# Tuning a nanobody against a DUF6894 protein from Devosia

The target, from a Devosia DUF6894 domain-containing protein: MRRFYFDIALNNEIKEDTEGVDLLDDGAARREAVLTIASIAAEAIPQDGPLNIAISVLDEREVQVFRARVTFDFDDSKKTRQAARLQRHKVE

The starting nanobody: QVQLVETGGGLVQPGGSLRLSCTASGFPVSLANVTWYRQAPGKQRELVAVIGTKSGSTNYTDSVRGRFTISRDNTKNMVYLQMNSLKPEDTAVYYCNVELFDSWGQGTQVTVSS

Computed backbone of the complex, before any changes:
Amino acid sequence: MRRFYFDIALNNEIKEDTEGVDLLDDGAARREAVLTIASIAAEAIPQDGPLNIAISVLDEREVQVFRARVTFDFDDSKKTRQAARLQRHKVE
Amino acid sequence: QVQLVETGGGLVQPGGSLRLSCTASGFPVSLANVTWYRQAPGKQRELVAVIGTKSGSTNYTDSVRGRFTISRDNTKNMVYLQMNSLKPEDTAVYYCNVELFDSWGQGTQVTVSS
Repeated sequence: MRRFYFDIALNNEIKEDTEGVDLLDDGAARREAVLTIASIAAEAIPQDGPLNIAISVLDEREVQVFRARVTFDFDDSKKTRQAARLQRHKVE
Repeated sequence: QVQLVETGGGLVQPGGSLRLSCTASGFPVSLANVTWYRQAPGKQRELVAVIGTKSGSTNYTDSVRGRFTISRDNTKNMVYLQMNSLKPEDTAVYYCNVELFDSWGQGTQVTVSS
């Protein structure tokens, strides 16, 4: 068992993990980080605006052993295509 | 916007001392781990020191342990690397980094030469 810390940034707002959790090894910590970031993303979606989630997994020396990131952007393809088409017509 | 700027590099004789500074903006240094890395010409970038947010947590690569000290000033939002007993093999560009944001500074050159 080894102690790991899971620091999280949600749209640059830091949620520091000061307690940590004991897990078997780096692989277990990686799996836990992936499940955690997926869960945060699922609960945050849908929201207005972009979503940027990062997890840094630190060992007992506070050295990063794994990092994961999820970004979620709304791409209003209809609005984006119309804006791009209008810009081309203006130039033409 | 997260931004890091390193200062304090320079030319120093063997056995000398330098203090590097990392000025952070866009986040409080009290809430995120800050790591110093260095890269010598022709070599891979290597971890030098980390200062964590969990009480009393600092760690160093073996080649600098006992000579370098990483510290944090939360009121100035800065992280320092005090480098004592410098050797020619410490010559490198030194970078501060916040792993959580994958954010890096531009680096500061340290040259240890007679």

The site combined strand residues of the target, including Asp7, Ala9, Ile14 and Arg67, with loop residues such as Glu16, Asp17, Glu62 and Gln64. It offered both hydrophobic surface and a cluster of acidic side chains. All structures and binding outcomes here were computed, not measured. Nanobody residues are numbered sequentially, and each trial was compared with the parent, the best design up to that point.

Trial 1. Phe27Trp, in CDR1, was predicted to bind more weakly than the parent. Phe27 had rested against the target's Ile14, but the tryptophan variant could not be placed on the target with confidence. The larger ring may have been hard to accommodate.

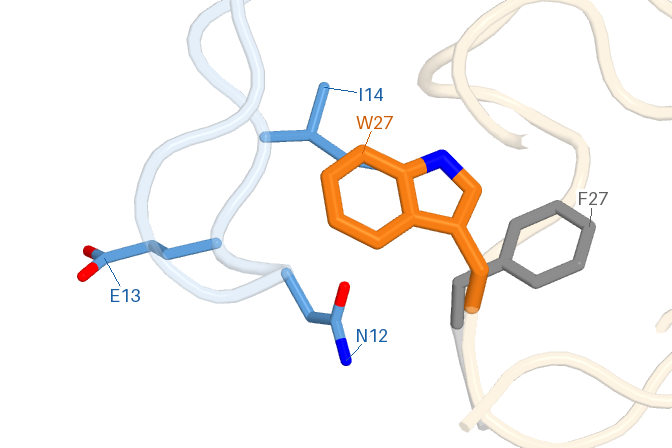
Phe27Trp laid onto the parent's pose near target Asn12, Glu13 and Ile14, with the old side chain gray, the new one orange and target residues blue. Only one of the repeated predictions is pictured each time, with dashes for its possible hydrogen bonds; some don't hold up in repeat predictions, and the text doesn't count them.

Trial 2. Phe27Leu underperformed in silico. Leucine offered a smaller hydrophobic partner for the target's Ile14, yet no reliable complex emerged. Hydrophobicity alone was apparently not enough in this parent.

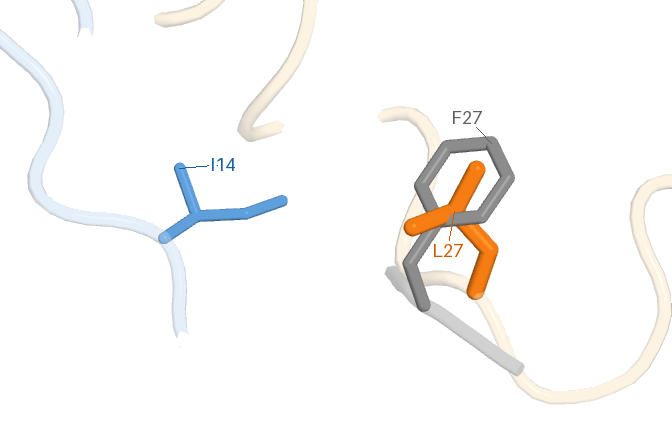
Phe27Leu laid onto the parent's pose beside target Ile14.

Trial 3. Asn33Arg in CDR1, together with Lys54Tyr in CDR2, gave a poorer predicted binder. Asn33 had hydrogen-bonded to the side chain and backbone of the target's Glu62. Lys54 had formed a salt bridge with Asp7, bonded to the backbones of Asp17 and, through its own main chain, to Glu62, and packed against Tyr5 and Thr18. The variant's pose was uncertain, and neither substitution could be blamed alone.

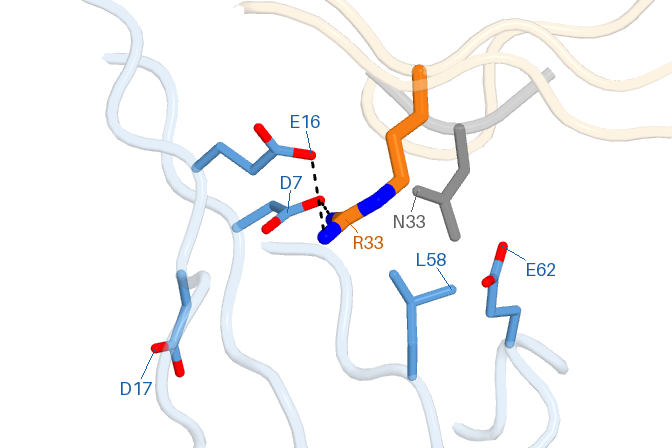
Asn33Arg with target Asp7, Glu16, Asp17, Leu58 and Glu62.

Trial 4. Lys54Val was computed to be unfavorable, and the binding mode was left unresolved. A short, neutral valine could supply neither the lysine's salt bridge to the target's Asp7 nor its reach toward Asp17, which probably accounted for the loss.

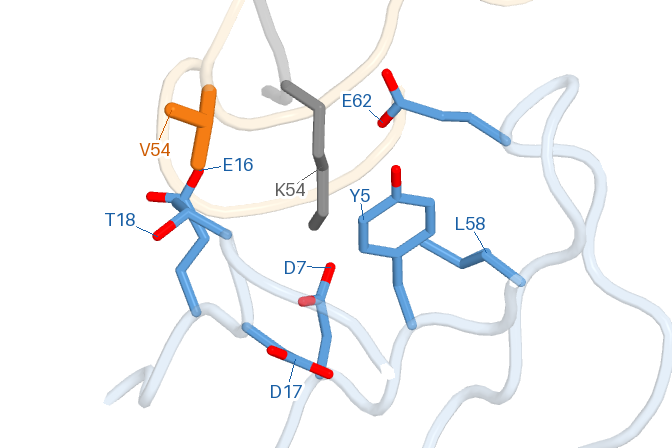
Lys54Val laid onto the parent's pose among target residues including Tyr5, Asp7, Asp17 and Glu62.

Trial 5. Lys54Arg outperformed the parent by a wide margin in silico. Arginine kept the links to the target's Tyr5, Asp7 and Asp17 and added a salt bridge with Glu62. Its broad guanidinium group can engage several acceptors at once, which likely suited this acidic patch. The binder's Val50 also came to pack against Glu62, while Thr53 and Ser57 lost their hydrogen bonds to it. Arg54 was carried forward.

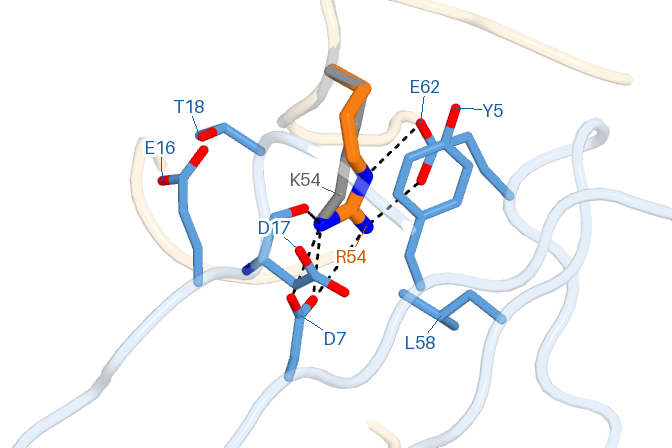
Lys54Arg among target residues including Tyr5, Asp7, Asp17 and Glu62.

Trial 6. Asp102Glu, in CDR3, made a much poorer predicted binder. Asp102 had lain against the target's Arg67, whereas the glutamate variant had no dependable pose. Since the charge was unchanged, the extra length may have mattered.

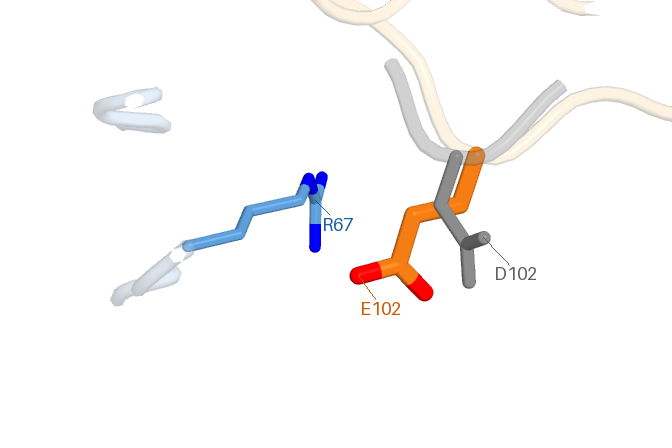
Asp102Glu laid onto the parent's pose beside target Arg67.

Trial 7. Leu31Lys, in CDR1, was predicted to bind far more tightly. Both side chains packed against the target's Ile14, so the contacts did not explain the gain. Lysine's hydrocarbon stem can stand in for leucine, and its charge may have complemented the acidic surface nearby, although no salt bridge appeared. This variant became the parent.

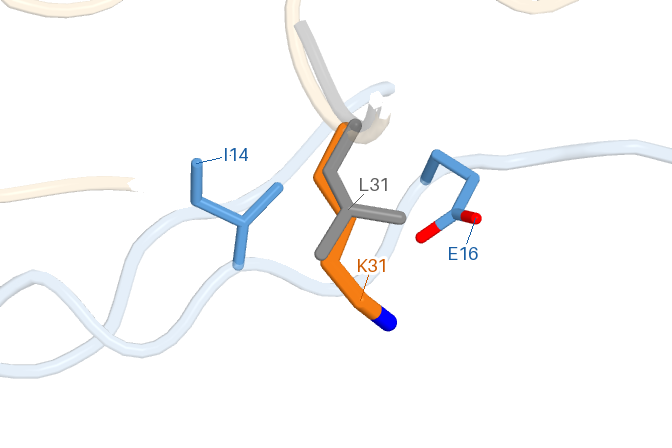
Leu31Lys with target Ile14 and Glu16.

Trial 8. Ser55Arg, in CDR2, left predicted binding essentially unchanged. Neither residue made lasting contact with the target, so the added charge seemingly had no partner. The parent kept its serine.

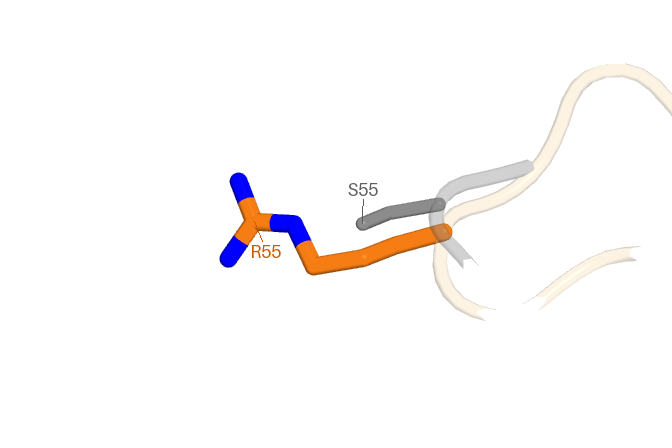
Ser55Arg, with no target residue close enough to be drawn.

Trial 9. Ser57Gly in CDR2, paired with Glu99Pro in CDR3, was computed to be favorable. Ser57 had packed against the target's Glu62, which glycine only grazed. Proline gave up the glutamate's hydrogen bond to the target's Gln64 but still packed there, and its backbone bonded to Arg67. It may have steadied CDR3, though the credit could not be divided between the substitutions. Both were kept.

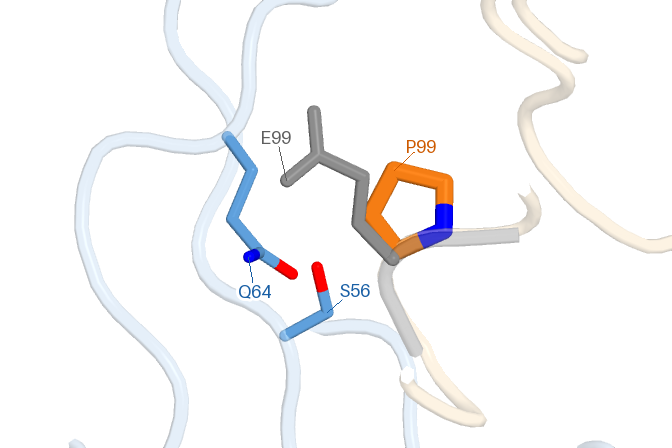
Glu99Pro with target Ser56 and Gln64.

Trial 10. Leu100Ser, in CDR3, was predicted to bind much more weakly. Leucine had nestled among the target's Asp7, Ile8, Ala9, Ile14, Ala54, Ile55 and Ser56. Serine retained only the Ile14 contact and the backbone hydrogen bond to Arg67. The binder's Phe27 and Lys31 also slipped off Ile14, although Val2 reached Asn12. A small polar side chain probably left this largely hydrophobic patch unfilled.

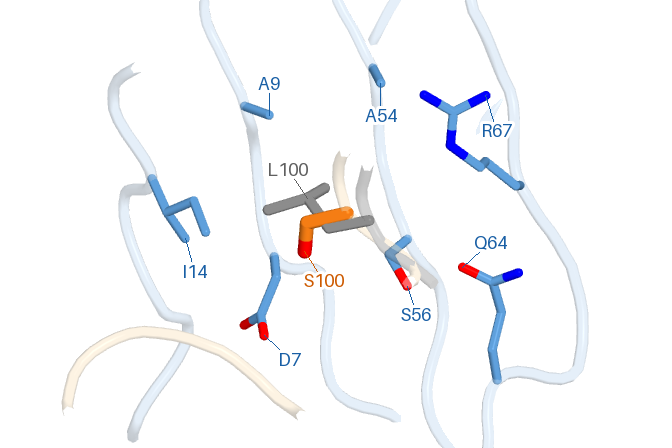
Leu100Ser among target residues including Ala9, Ile14, Ala54 and Arg67.

Trial 11. Arg54Ile in CDR2, combined with Phe101Arg in CDR3, underperformed badly in silico and yielded no trustworthy pose. Isoleucine could not reproduce the arginine's salt bridges to the target's Asp7 and Glu62. Meanwhile, a charged side chain replaced the ring that had covered Ala9, Asn12 and Ile14. Either substitution could have been responsible.

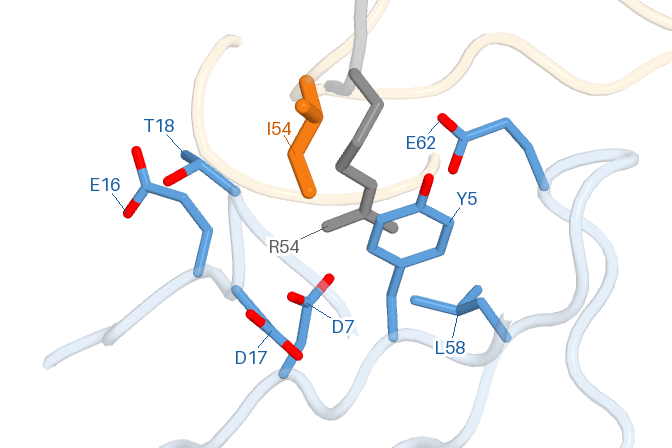
Arg54Ile laid onto the parent's pose among target residues including Tyr5, Asp7, Asp17 and Glu62.

Trial 12. Phe27Ile was computed to be roughly neutral and was not adopted. Isoleucine packed against the target's Ile14 as phenylalanine had, so an aromatic ring seemed dispensable here. The contrast with leucine in trial 2 could reflect side-chain shape or the different parent.

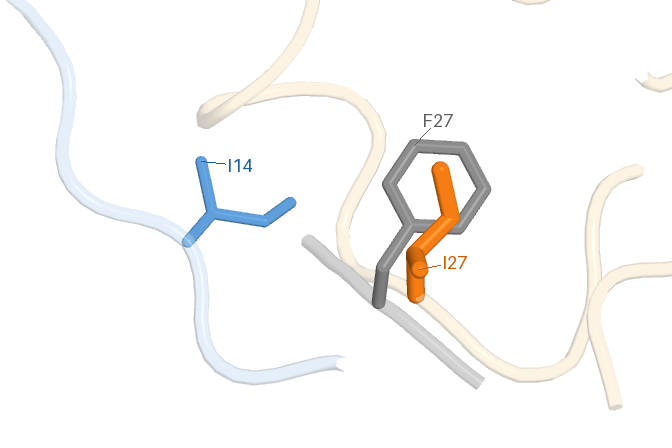
Phe27Ile beside target Ile14.

Trial 13. Gly52Asp, in CDR2, was computed to be strongly unfavorable. Glycine had only brushed the target's Glu62, and with aspartate the complex could not be modelled confidently. The new side chain may have crowded the loop or been repelled by that glutamate.

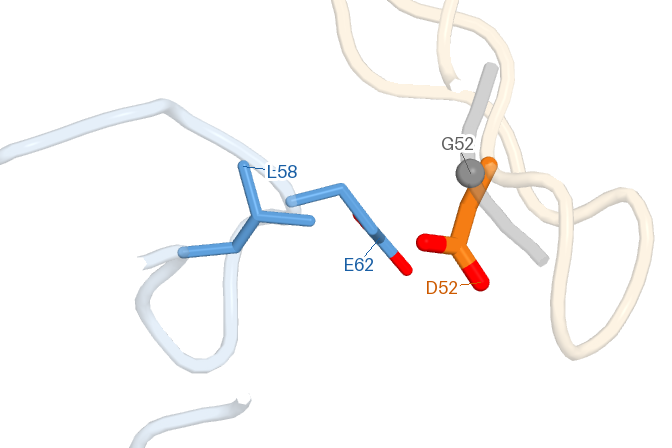
Gly52Asp with target Leu58 and Glu62.

Trial 14. Ala32Val, in CDR1, performed about as well as the parent in silico. Valine turned a glancing touch on the target's Ile14 into real packing, but the binder's Phe27 lost Ile14 and Phe101 lost Asn12. The gain and losses may have cancelled, and the alanine stayed.

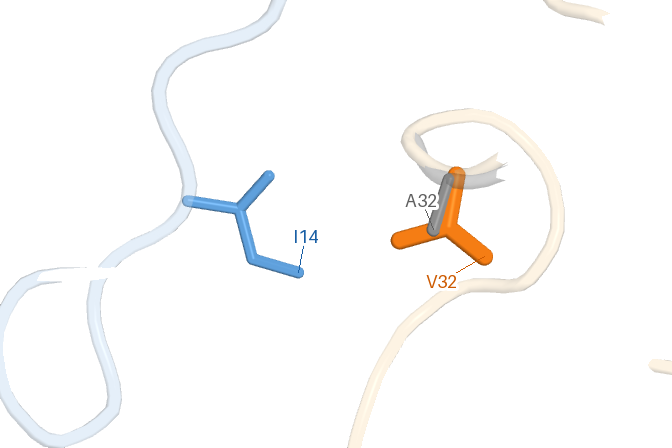
Ala32Val beside target Ile14.

Trial 15. Pro99Val produced a far poorer predicted binder. Valine preserved both the packing on the target's Gln64 and the backbone hydrogen bond to Arg67, so the contacts offered no explanation. Proline's ring restricts the backbone, and it may have held CDR3 in a shape that suited the site.

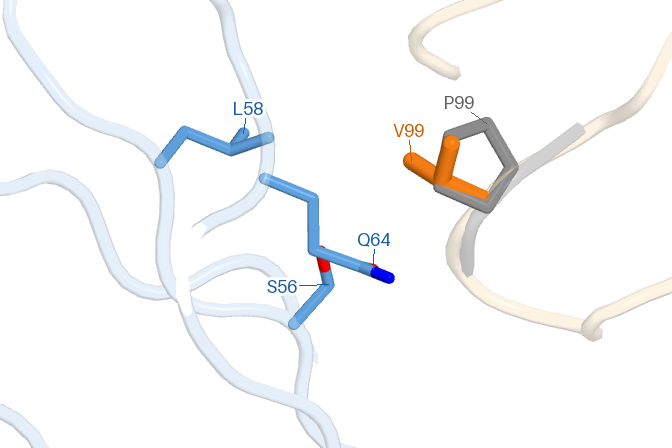
Pro99Val with target Ser56, Leu58 and Gln64.

Trial 16. With Val50Thr in CDR2 and Leu100His in CDR3, the nanobody was predicted to bind much more weakly. Threonine traded the valine's packing on the target's Glu62 for faint contact with Arg61, Glu62 and Val63. Histidine hydrogen-bonded to Asp7 and stayed on Ile14, but lost Ile8, Ala9 and the stretch from Ala54 to Ser56. Elsewhere in the binder, Thr53 gained hydrogen bonds to Glu16 and Glu62, while Phe27 and Lys31 left Ile14 and Asn33 left Leu58. The new polar bonds apparently did not repay the lost packing, though the two substitutions were not separated.

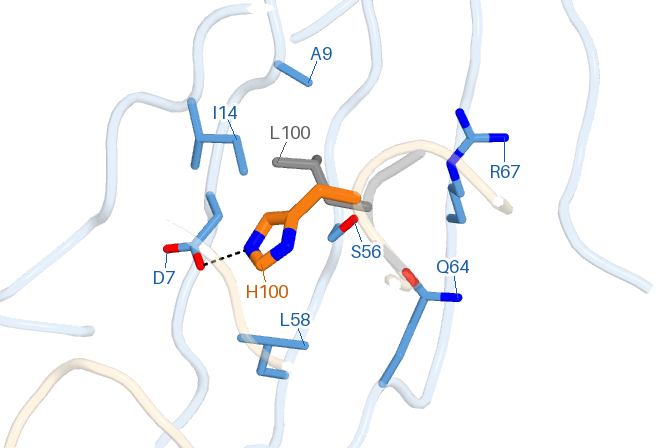
Leu100His among target residues including Asp7, Ala9, Ile14 and Ser56.

The best design came from trial 9 and carried Leu31Lys, Lys54Arg, Ser57Gly and Glu99Pro. It was a far better predicted binder than the starting nanobody, with a confidently modelled interface.

Its sequence: QVQLVETGGGLVQPGGSLRLSCTASGFPVSKANVTWYRQAPGKQRELVAVIGTRSGGTNYTDSVRGRFTISRDNTKNMVYLQMNSLKPEDTAVYYCNVPLFDSWGQGTQVTVSS

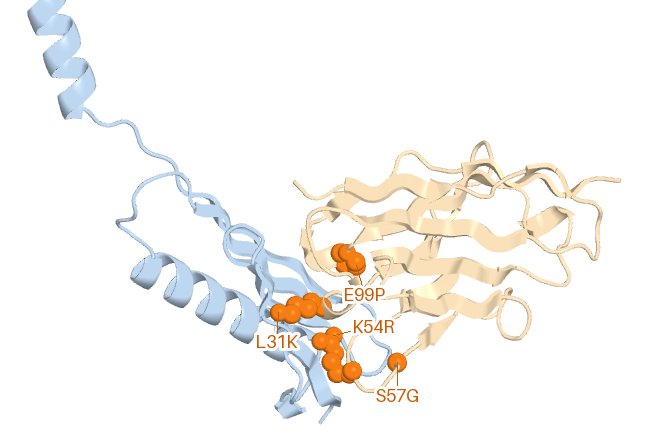
The whole final complex, with the target pale blue, the binder pale orange and the side chains that differ from the start shown as orange spheres.

For this target, the predictions favored two kinds of anchor. One was a long, positively charged side chain at binder position 54, preferably arginine, bridging the target's Asp7 and Glu62, with the binder's Asn33 also bonding to Glu62. The other was hydrophobic Leu100 on the strands around the target's Ala9, Ile14 and Ala54, flanked by the binder's Phe101. Around these anchors, they favored lysine at binder position 31, proline at 99 (introduced alongside glycine at 57), aspartate at 102, and phenylalanine or isoleucine at 27.

The predictions argued against neutral side chains at 54, polar ones at 100, and aspartate at 52, next to the target's Glu62. They also disfavored valine at 99, glutamate at 102 and, at least in the starting design, tryptophan or leucine at 27.